# Reading a minibinder's interface with a Cupriavidus transposase family protein

The binder covers a largely hydrophobic surface where a helix of the target lies beside several strands, bordered by loops and the C-terminal tail. The target is a transposase family protein from Cupriavidus, possibly a single domain of it. The binder has 63 residues in two helices.

Target sequence: MRQVLGGIDRILARVGKRVASSDACGETITVEACSTVRAAPCPACRRWSNRLHGRYVRRLEERPMLEQRVVLAVEVRRFKCANAGCSRRTFAENIHA

Starting binder: QNQFIIDLKKAIEYYKKMLKYNQRIYRKLKKKGSSKAQKIKEIIKYLAIKYLLLQFILRQAQQ

In silico complex, binder last:
């Protein structure tokens, strides 16, 4: 069995997130995740930035059975690159391969 | 990037198969009226959450 990722907490931690809440309401189960740190490194120049440019929620959902819905909602933040010489003006906090 | 993406895609397929398998078991147990159906329902929920997490990571990694 391939083990790319462990439990839900470990998976989220790899991308700098944590479970902010989980809720089971009727037929829907929702897991919300938010960021763990205030800054992120620019993927181009690797300089850390805390200059928030925006934030959004990426929502994924699945209906594993007719009567059940599972929702994952992950906060993603965008930052302005702190390096004026960088080719990137803004970037999303992201995952390193 | 290639090996990480390959491994991630394999994990996604694994959880997809596990979901399908447990859905079949659930339907059988539910049809029999077995009390064991509820346990399988919880397993499906966990598998579905992991499946969604892996899909999120794949999409973020392919940008």
């Amino acid at each position: 069995m391939r083990q790319v990722l462990g439990g839900i907490d470990r998976i989220l931690a790899r991308v700098g997130k944590r479970v902010a809440s989980s809720d089971a309401c009727g037929e829907t189960i929702t897991v919300e995740a938010c960021s763990t740190v205030r800054a992120a490194p620019c993927p181009a120049c690797r300089r850390w930035s805390n200059r928030l440019h925006g934030r959004y929620v990426r929502r994924l959902e699945e209906r594993p059975m007719l009567e059940q819905r599972v929702v994952l909602a992950v906060e993603v933040r965008r930052f302005k690159c702190a390096n004026a010489g960088c080719s990137r003006r803004t970037f999303a906090e992201n995952i390193h391969a | 990037q290639n090996q990480f993406i390959i491994d991630l895609k394999k994990a996604i397929e694994y959880y997809k198969k596990m979901l399908k398998y447990n859905q079949r078991i659930y339907r059988k147990l539910k049809k029999k009226g077995s009390s064991k159906a509820q346990k399988i329902k919880e397993i499906i929920k966990y598998l579905a959450i992991k499946y969604l997490l892996l899909q999120f990571i794949l999409r973020q990694a392919q940008q």

Nothing here is tested at the bench, so all structures and effects on binding are computed predictions. Each design is made from the baseline, the best binder so far, and compared with it. Substitutions are always in the binder, and target residues are marked as such.

## The middle of helix 2 and its neighbors

Problem: Phe4 touches target Ala97, Ile49 touches target Ile8 and Val70, and Leu52 lies against the target's Leu60–Glu62 and Val70–Leu72 stretches. Arg59 grazes target Arg58 and Leu60. How would Phe4→Leu, Ile49→Arg, Leu52→Tyr and Arg59→Leu change engagement?

Solution: Predicted engagement weakens greatly, with no reliable placement of the binder. A charge at 49 or a hydroxyl at 52 may be costly to bury, though no substitution is tested alone.

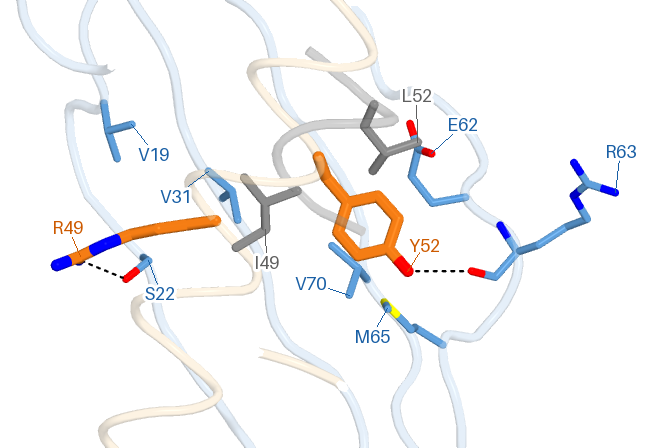
Leu52→Tyr and Ile49→Arg near target Val31, Glu62 and Val70, with old side chains gray, new ones orange and target residues blue. These views use one predicted model apiece and draw its polar contacts as dashes; the description keeps to bonds found in a majority of the models.

Problem: Asp7 has no lasting target contact, while Leu53 nestles among target Ile8, Ile11, Leu12 and Leu72. Would you expect Asp7→Ile and Leu53→Ala to loosen the binder's hold?

Solution: Yes, the modelled hold loosens sharply and the pose becomes uncertain. Alanine probably leaves this hydrophobic hollow underfilled.

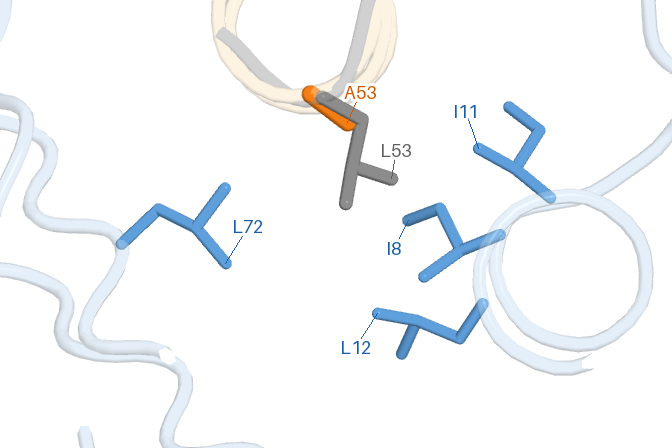
Leu53→Ala, overlaid on the earlier pose, with target Ile8, Ile11, Leu12 and Leu72.

Problem: Leu52 occupies the patch around target Leu60 and Val70, and Gln55 has no regular partner. Do Leu52→Phe and Gln55→Lys leave binding intact?

Solution: Yes, predicted binding is essentially untouched, and the baseline stays. Phe52 keeps leucine's partners, and Lys55 forms a salt bridge with target Glu62. The binder shifts, gaining some contacts but losing others, including Gln23's hydrogen bond to the target backbone, so the effects may cancel.

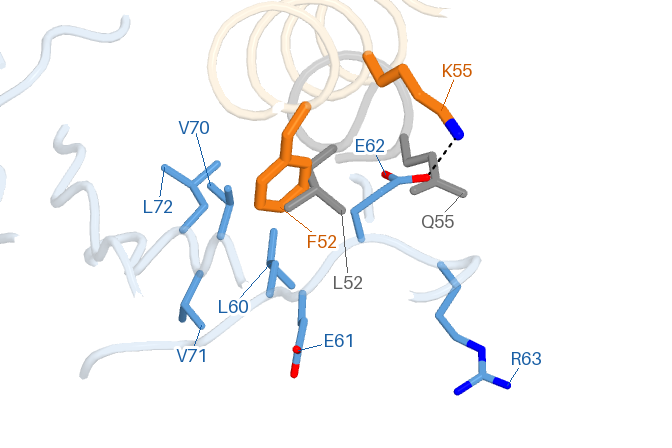
Leu52→Phe and Gln55→Lys with target Leu60, Glu62, Val70 and Leu72.

Problem: Ile44 rests on target Pro64 and Met65, and Ile57 on target Ile95. How would Ile44→Val and Ile57→Thr change engagement?

Solution: It is predicted to weaken. Val44 keeps the same partners, Thr57 meets target Val15 instead, and Leu52 loses target Val71. Thinner packing at 44 or a hydroxyl in greasy surroundings at 57 could be responsible.

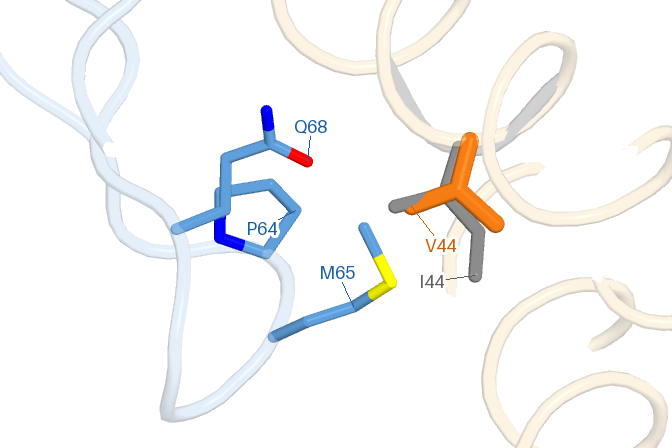
Ile44→Val beside target Pro64, Met65 and Gln68.

Problem: Ile44 contacts target Pro64 and Met65, and Leu53 fills the hollow by target Ile8 and Leu12. Would you expect Ile44→Thr and Leu53→Phe to loosen the hold?

Solution: Yes, the computed hold is far looser, with no dependable pose. Since the alanine design also suffers, position 53 may need leucine's size, although a polar residue at 44 could contribute.

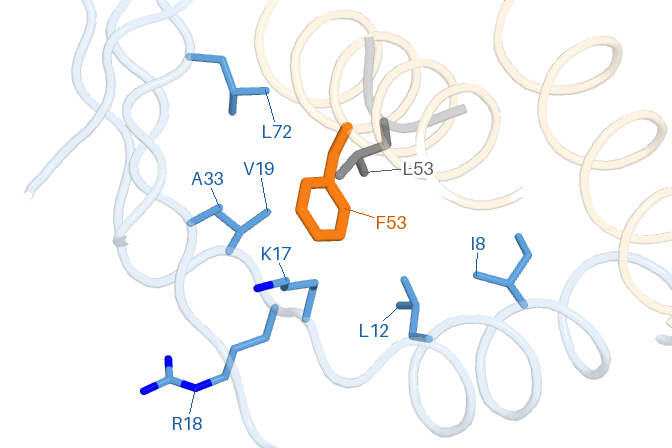
Leu53→Phe among target Ile8, Leu12, Val19 and Leu72.

Problem: Leu52 covers target Leu60, Val70 and Leu72, while Gln60 hydrogen-bonds to target Asn94 and touches target Ile95. Do Leu52→Thr and Gln60→Glu leave binding intact?

Solution: No, they impair predicted binding and leave the placement unclear. Threonine is probably too small and polar for the patch, and glutamate lacks glutamine's side-chain hydrogen-bond donor.

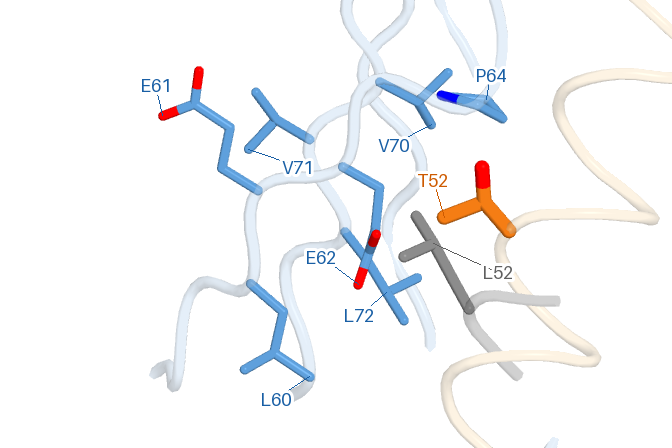
Leu52→Thr with target Leu60, Glu62, Val70 and Leu72.

## Around the target's Leu60 and Glu62

Problem: Tyr51 only brushes target Glu62, and Gln55 has no steady contact. How would Tyr51→Lys and Gln55→Lys change engagement?

Solution: Modelled engagement strengthens, and this design becomes the baseline. Lys51 forms a salt bridge with target Glu62, Lys55 skims target Leu60, and Phe4 leaves target Ala97. Pairing with the acidic side chain is the likely benefit.

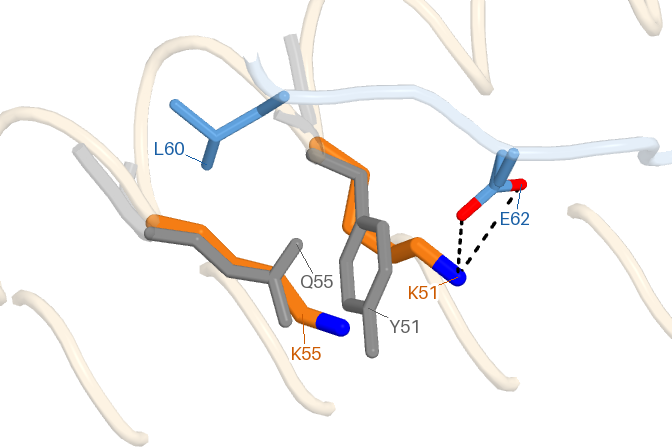
Tyr51→Lys and Gln55→Lys with target Leu60 and Glu62.

Problem: Tyr26 leans on target Met65, and Leu52 still covers the patch around target Leu60 and Val70. Would you expect Tyr26→Phe and Leu52→Met to loosen the hold?

Solution: Yes, the predicted hold is much looser, and no convincing pose emerges. Flexible methionine may fit the patch less firmly, but the lost hydroxyl at 26 could also matter.

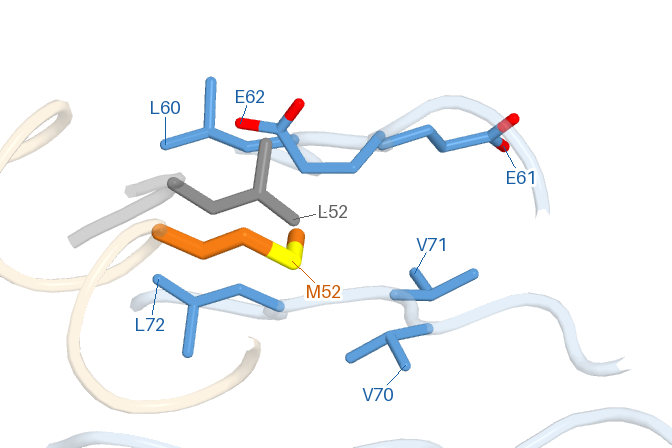
Leu52→Met with target Leu60, Glu62, Val70 and Leu72.

Problem: Leu52 sits in that same patch, and Ile57 now touches target Val15 and Ile95. Do Leu52→Phe and Ile57→Ala leave binding intact?

Solution: Yes, and predicted binding improves, so both carry forward. Phe52 retains leucine's partners, while Ala57 makes only glancing contact with the target helix. The binder shifts, giving up some contacts at target Pro64 and Met65 as Phe4 settles on target Ile11, Arg14 and Val15. Phe52 made little difference in its earlier pairing, so a small nonpolar residue at 57 may be what permits this fit.

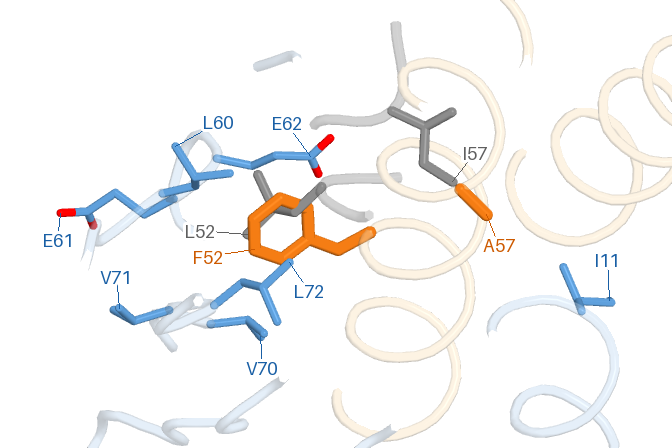
Leu52→Phe and Ile57→Ala with target Ile11, Leu60, Val70 and Leu72.

## The target's helix and tail

Problem: Phe4 lies on target Ile11, Arg14 and Val15, and Lys51 now only grazes target Glu62 and Met65. How would Phe4→Tyr and Lys51→Ile change engagement?

Solution: Computed engagement weakens markedly. In a shifted pose, Tyr4 hydrogen-bonds to target Arg14 and Ile51 touches target Met65. These contacts apparently cannot replace the ring's hydrophobic packing and the positive charge near target Glu62.

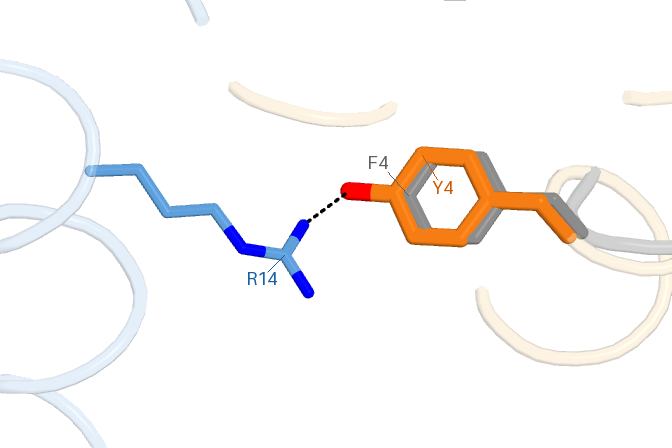
Phe4→Tyr beside target Arg14, with the old binder overlaid on the new pose.

Problem: Phe56 is surrounded by target Leu12, Lys17, Leu60, Leu72, Val74 and Ile95, and Gln63 touches target His96. Would you expect Phe56→Ile and Gln63→Ala to loosen the hold?

Solution: Yes, it is predicted to loosen greatly, with no settled pose. Isoleucine probably cannot span the pocket as the ring does, and alanine has less reach toward the tail.

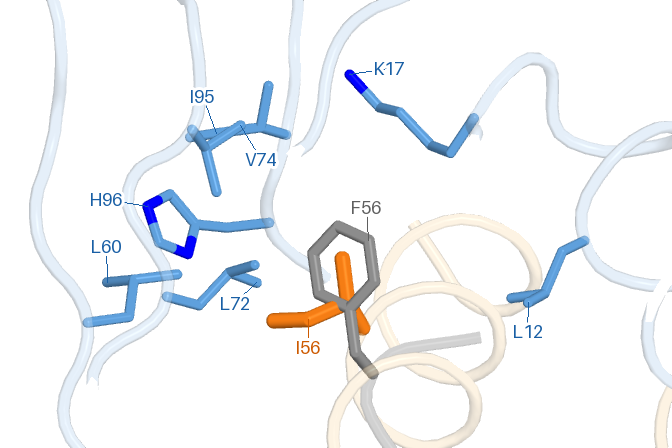
Phe56→Ile among target Leu12, Leu60, Leu72, Val74 and Ile95.

Problem: Phe4 packs against the target helix at Ile11, Arg14 and Val15, and Lys41 contacts target Gln68. Do Phe4→His and Lys41→Arg leave binding intact?

Solution: No, modelled binding is badly impaired and the placement is uncertain. Arginine preserves the charge at 41, so the more polar ring at 4 is the likelier cause.

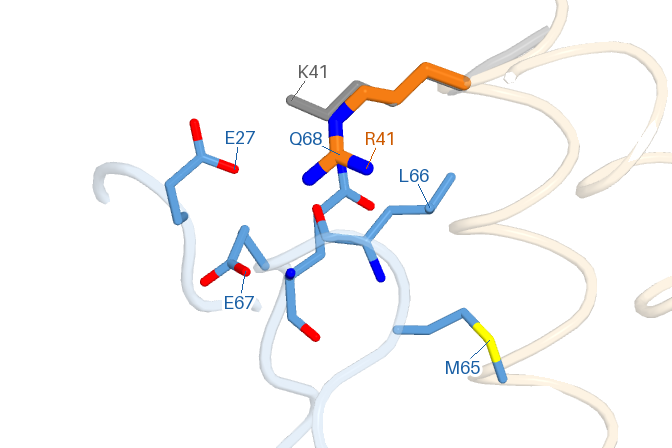
Lys41→Arg, overlaid on the earlier pose, near target Glu27, Leu66 and Gln68.

Problem: Ala11 makes no steady contact, while Arg59 rests on target Ala97 and hydrogen-bonds to its backbone. How would Ala11→Met and Arg59→Ser change engagement?

Solution: Predicted engagement strengthens, giving a new baseline. Met11 reaches target Ile11 and Ser59 bonds to the backbone of target His96, though Phe52 loses target Val71. Added hydrophobic cover and a shorter link to the tail may both help.

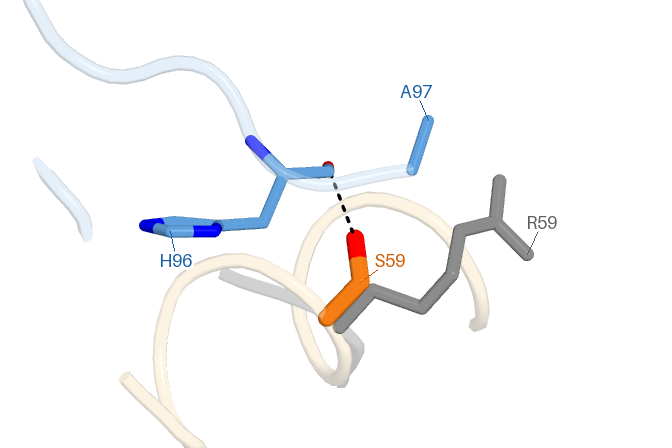
Arg59→Ser with target His96 and Ala97.

Problem: Neither Asn2 nor Lys20 has a regular target partner. Would you expect Asn2→His and Lys20→Arg to loosen the hold?

Solution: No, the computed hold is about the same, and the baseline stays. The new side chains also remain clear of the target, which likely explains it.

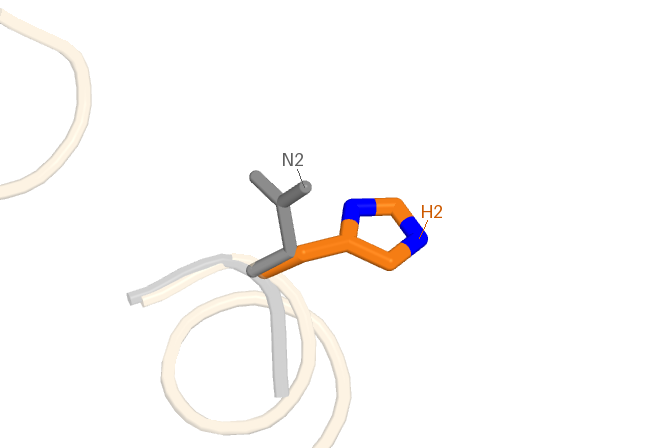
Asn2→His, with no target residue close enough to draw.

## The Met65 loop and the end of helix 2

Problem: Gln23 touches target Met65, while Gln60 contacts target Val15 and His96 and bonds to the latter's backbone. Do Gln23→Ala and Gln60→Met leave binding intact?

Solution: Yes, predicted binding is essentially unchanged, and neither is kept. Ala23 brushes target Leu66, and Met60 lies on target Val15 and Ile95. Hydrophobic packing may offset the lost hydrogen bond.

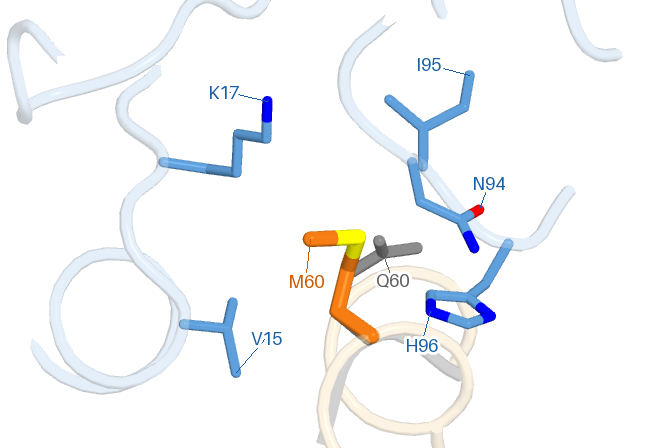
Gln60→Met with target Val15, Ile95 and His96.

Problem: Leu19 contacts target Met65, and Tyr26 now contacts target Leu66. How would Leu19→Ile and Tyr26→Phe change engagement?

Solution: Modelled engagement stays about level, as does the baseline. Both keep their partners, although Gln23 loses target Met65. This tolerance of Phe26 suggests that Met52 caused the earlier setback, though the pose has since moved.

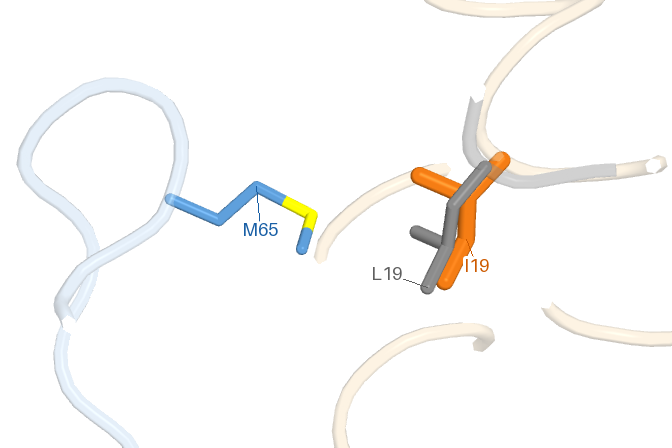
Leu19→Ile beside target Met65.

Problem: Phe56 packs among target Lys17, Leu60, Leu72, Val74 and Ile95, and Gln63 touches target His96. Would you expect Phe56→Arg and Gln63→Leu to loosen the hold?

Solution: Yes, the predicted hold is far looser, without a trustworthy pose. Arginine would put a charge in a mostly hydrophobic pocket. Both designs that alter 56 also alter 63, so their roles remain entangled.

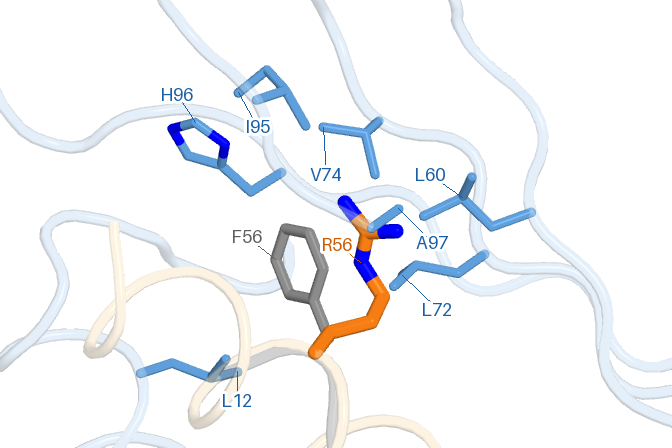
Phe56→Arg, overlaid on the earlier pose, among target Leu60, Leu72, Val74 and Ile95.

Problem: Gln1 and Ala48 lack steady contacts, and Lys50 touches target Ile8. Lys41 forms a salt bridge with target Glu27, packs against target Leu66 and Gln68, and bonds to the latter through its own backbone. Do Gln1→Asn, Lys41→Leu, Ala48→Met and Lys50→Ile leave binding intact?

Solution: Yes, and computed binding improves, so all four join the baseline. Leu41 keeps the packing without the polar bonds, and Met48 reaches target Met65, Gln68 and Val70. Ile50 grazes target Ile8, and Asn1 stays free. Tyr46 gains target Leu5, while Ile44 loses target Met65. Filling the space at 48 is a plausible benefit, but it is not isolated.

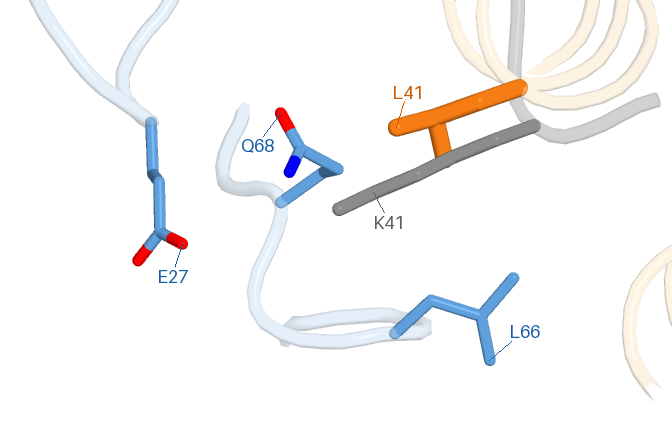
Lys41→Leu with target Glu27, Leu66 and Gln68.

Problem: Leu8 touches target Ile11, and Gln60 contacts target Val15 and His96, with a hydrogen bond to the latter's backbone. How would Leu8→Val and Gln60→Asp change engagement?

Solution: Predicted engagement weakens greatly, even though Phe52 regains target Val71. Val8 scarcely reaches target Ile11, and Asp60 keeps only target Val15. Shorter reach at both sites, with a negative charge at 60, probably explains the loss.

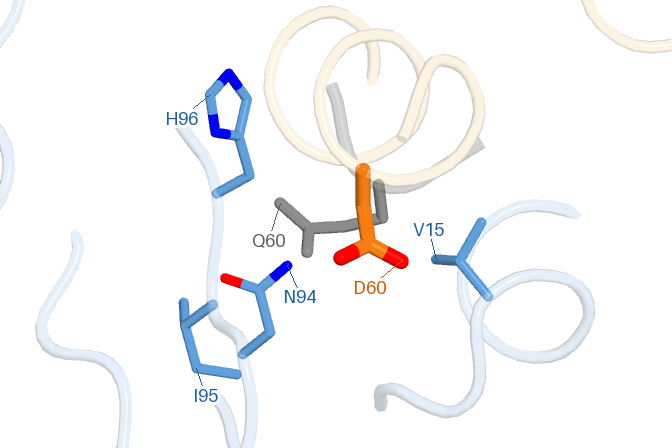
Gln60→Asp with target Val15, Asn94, Ile95 and His96.

## What the target wants from a binder

The best design carries Gln1→Asn, Ala11→Met, Lys41→Leu, Ala48→Met, Lys50→Ile, Tyr51→Lys, Leu52→Phe, Gln55→Lys, Ile57→Ala and Arg59→Ser. Its interface is modelled with confidence, and it is predicted to bind far better than the starting binder.

Final binder: NNQFIIDLKKMIEYYKKMLKYNQRIYRKLKKKGSSKAQKILEIIKYLMIIKFLLKFALSQAQQ

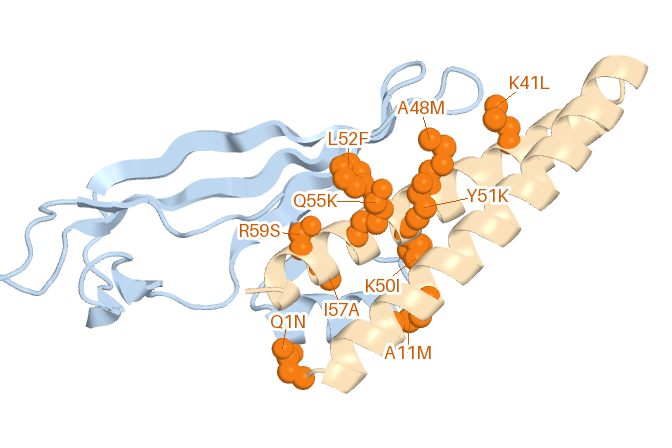
The final complex, with the target pale blue, the binder pale orange and side chains that differ from the start as orange spheres.

The predictions favor a hydrophobic core on helix 2: Phe52 over target Leu60, Val70 and Leu72, Phe56 by target Val74 and Ile95, Leu53 against target Ile8 and Val19, and Ile49 on target Ile29 and Val70. Phe4, Leu8 and Met11 cover the target helix around Ile11, with a small alanine at binder position 57. Leu41 and Met48 add nonpolar cover at the target's Met65–Gln68 loop.

At the edges, the predictions favor lysines at 51 and 55 facing target Glu62, and neutral polar Ser59, Gln60 and Gln63 along target His96, with methionine tolerated at 60.

They disfavor charges at 49 or 56, acids at 60, resizing Leu53, replacing Phe4, and tyrosine, threonine or methionine at 52. Because every design changes several residues, these preferences are inferences from combinations.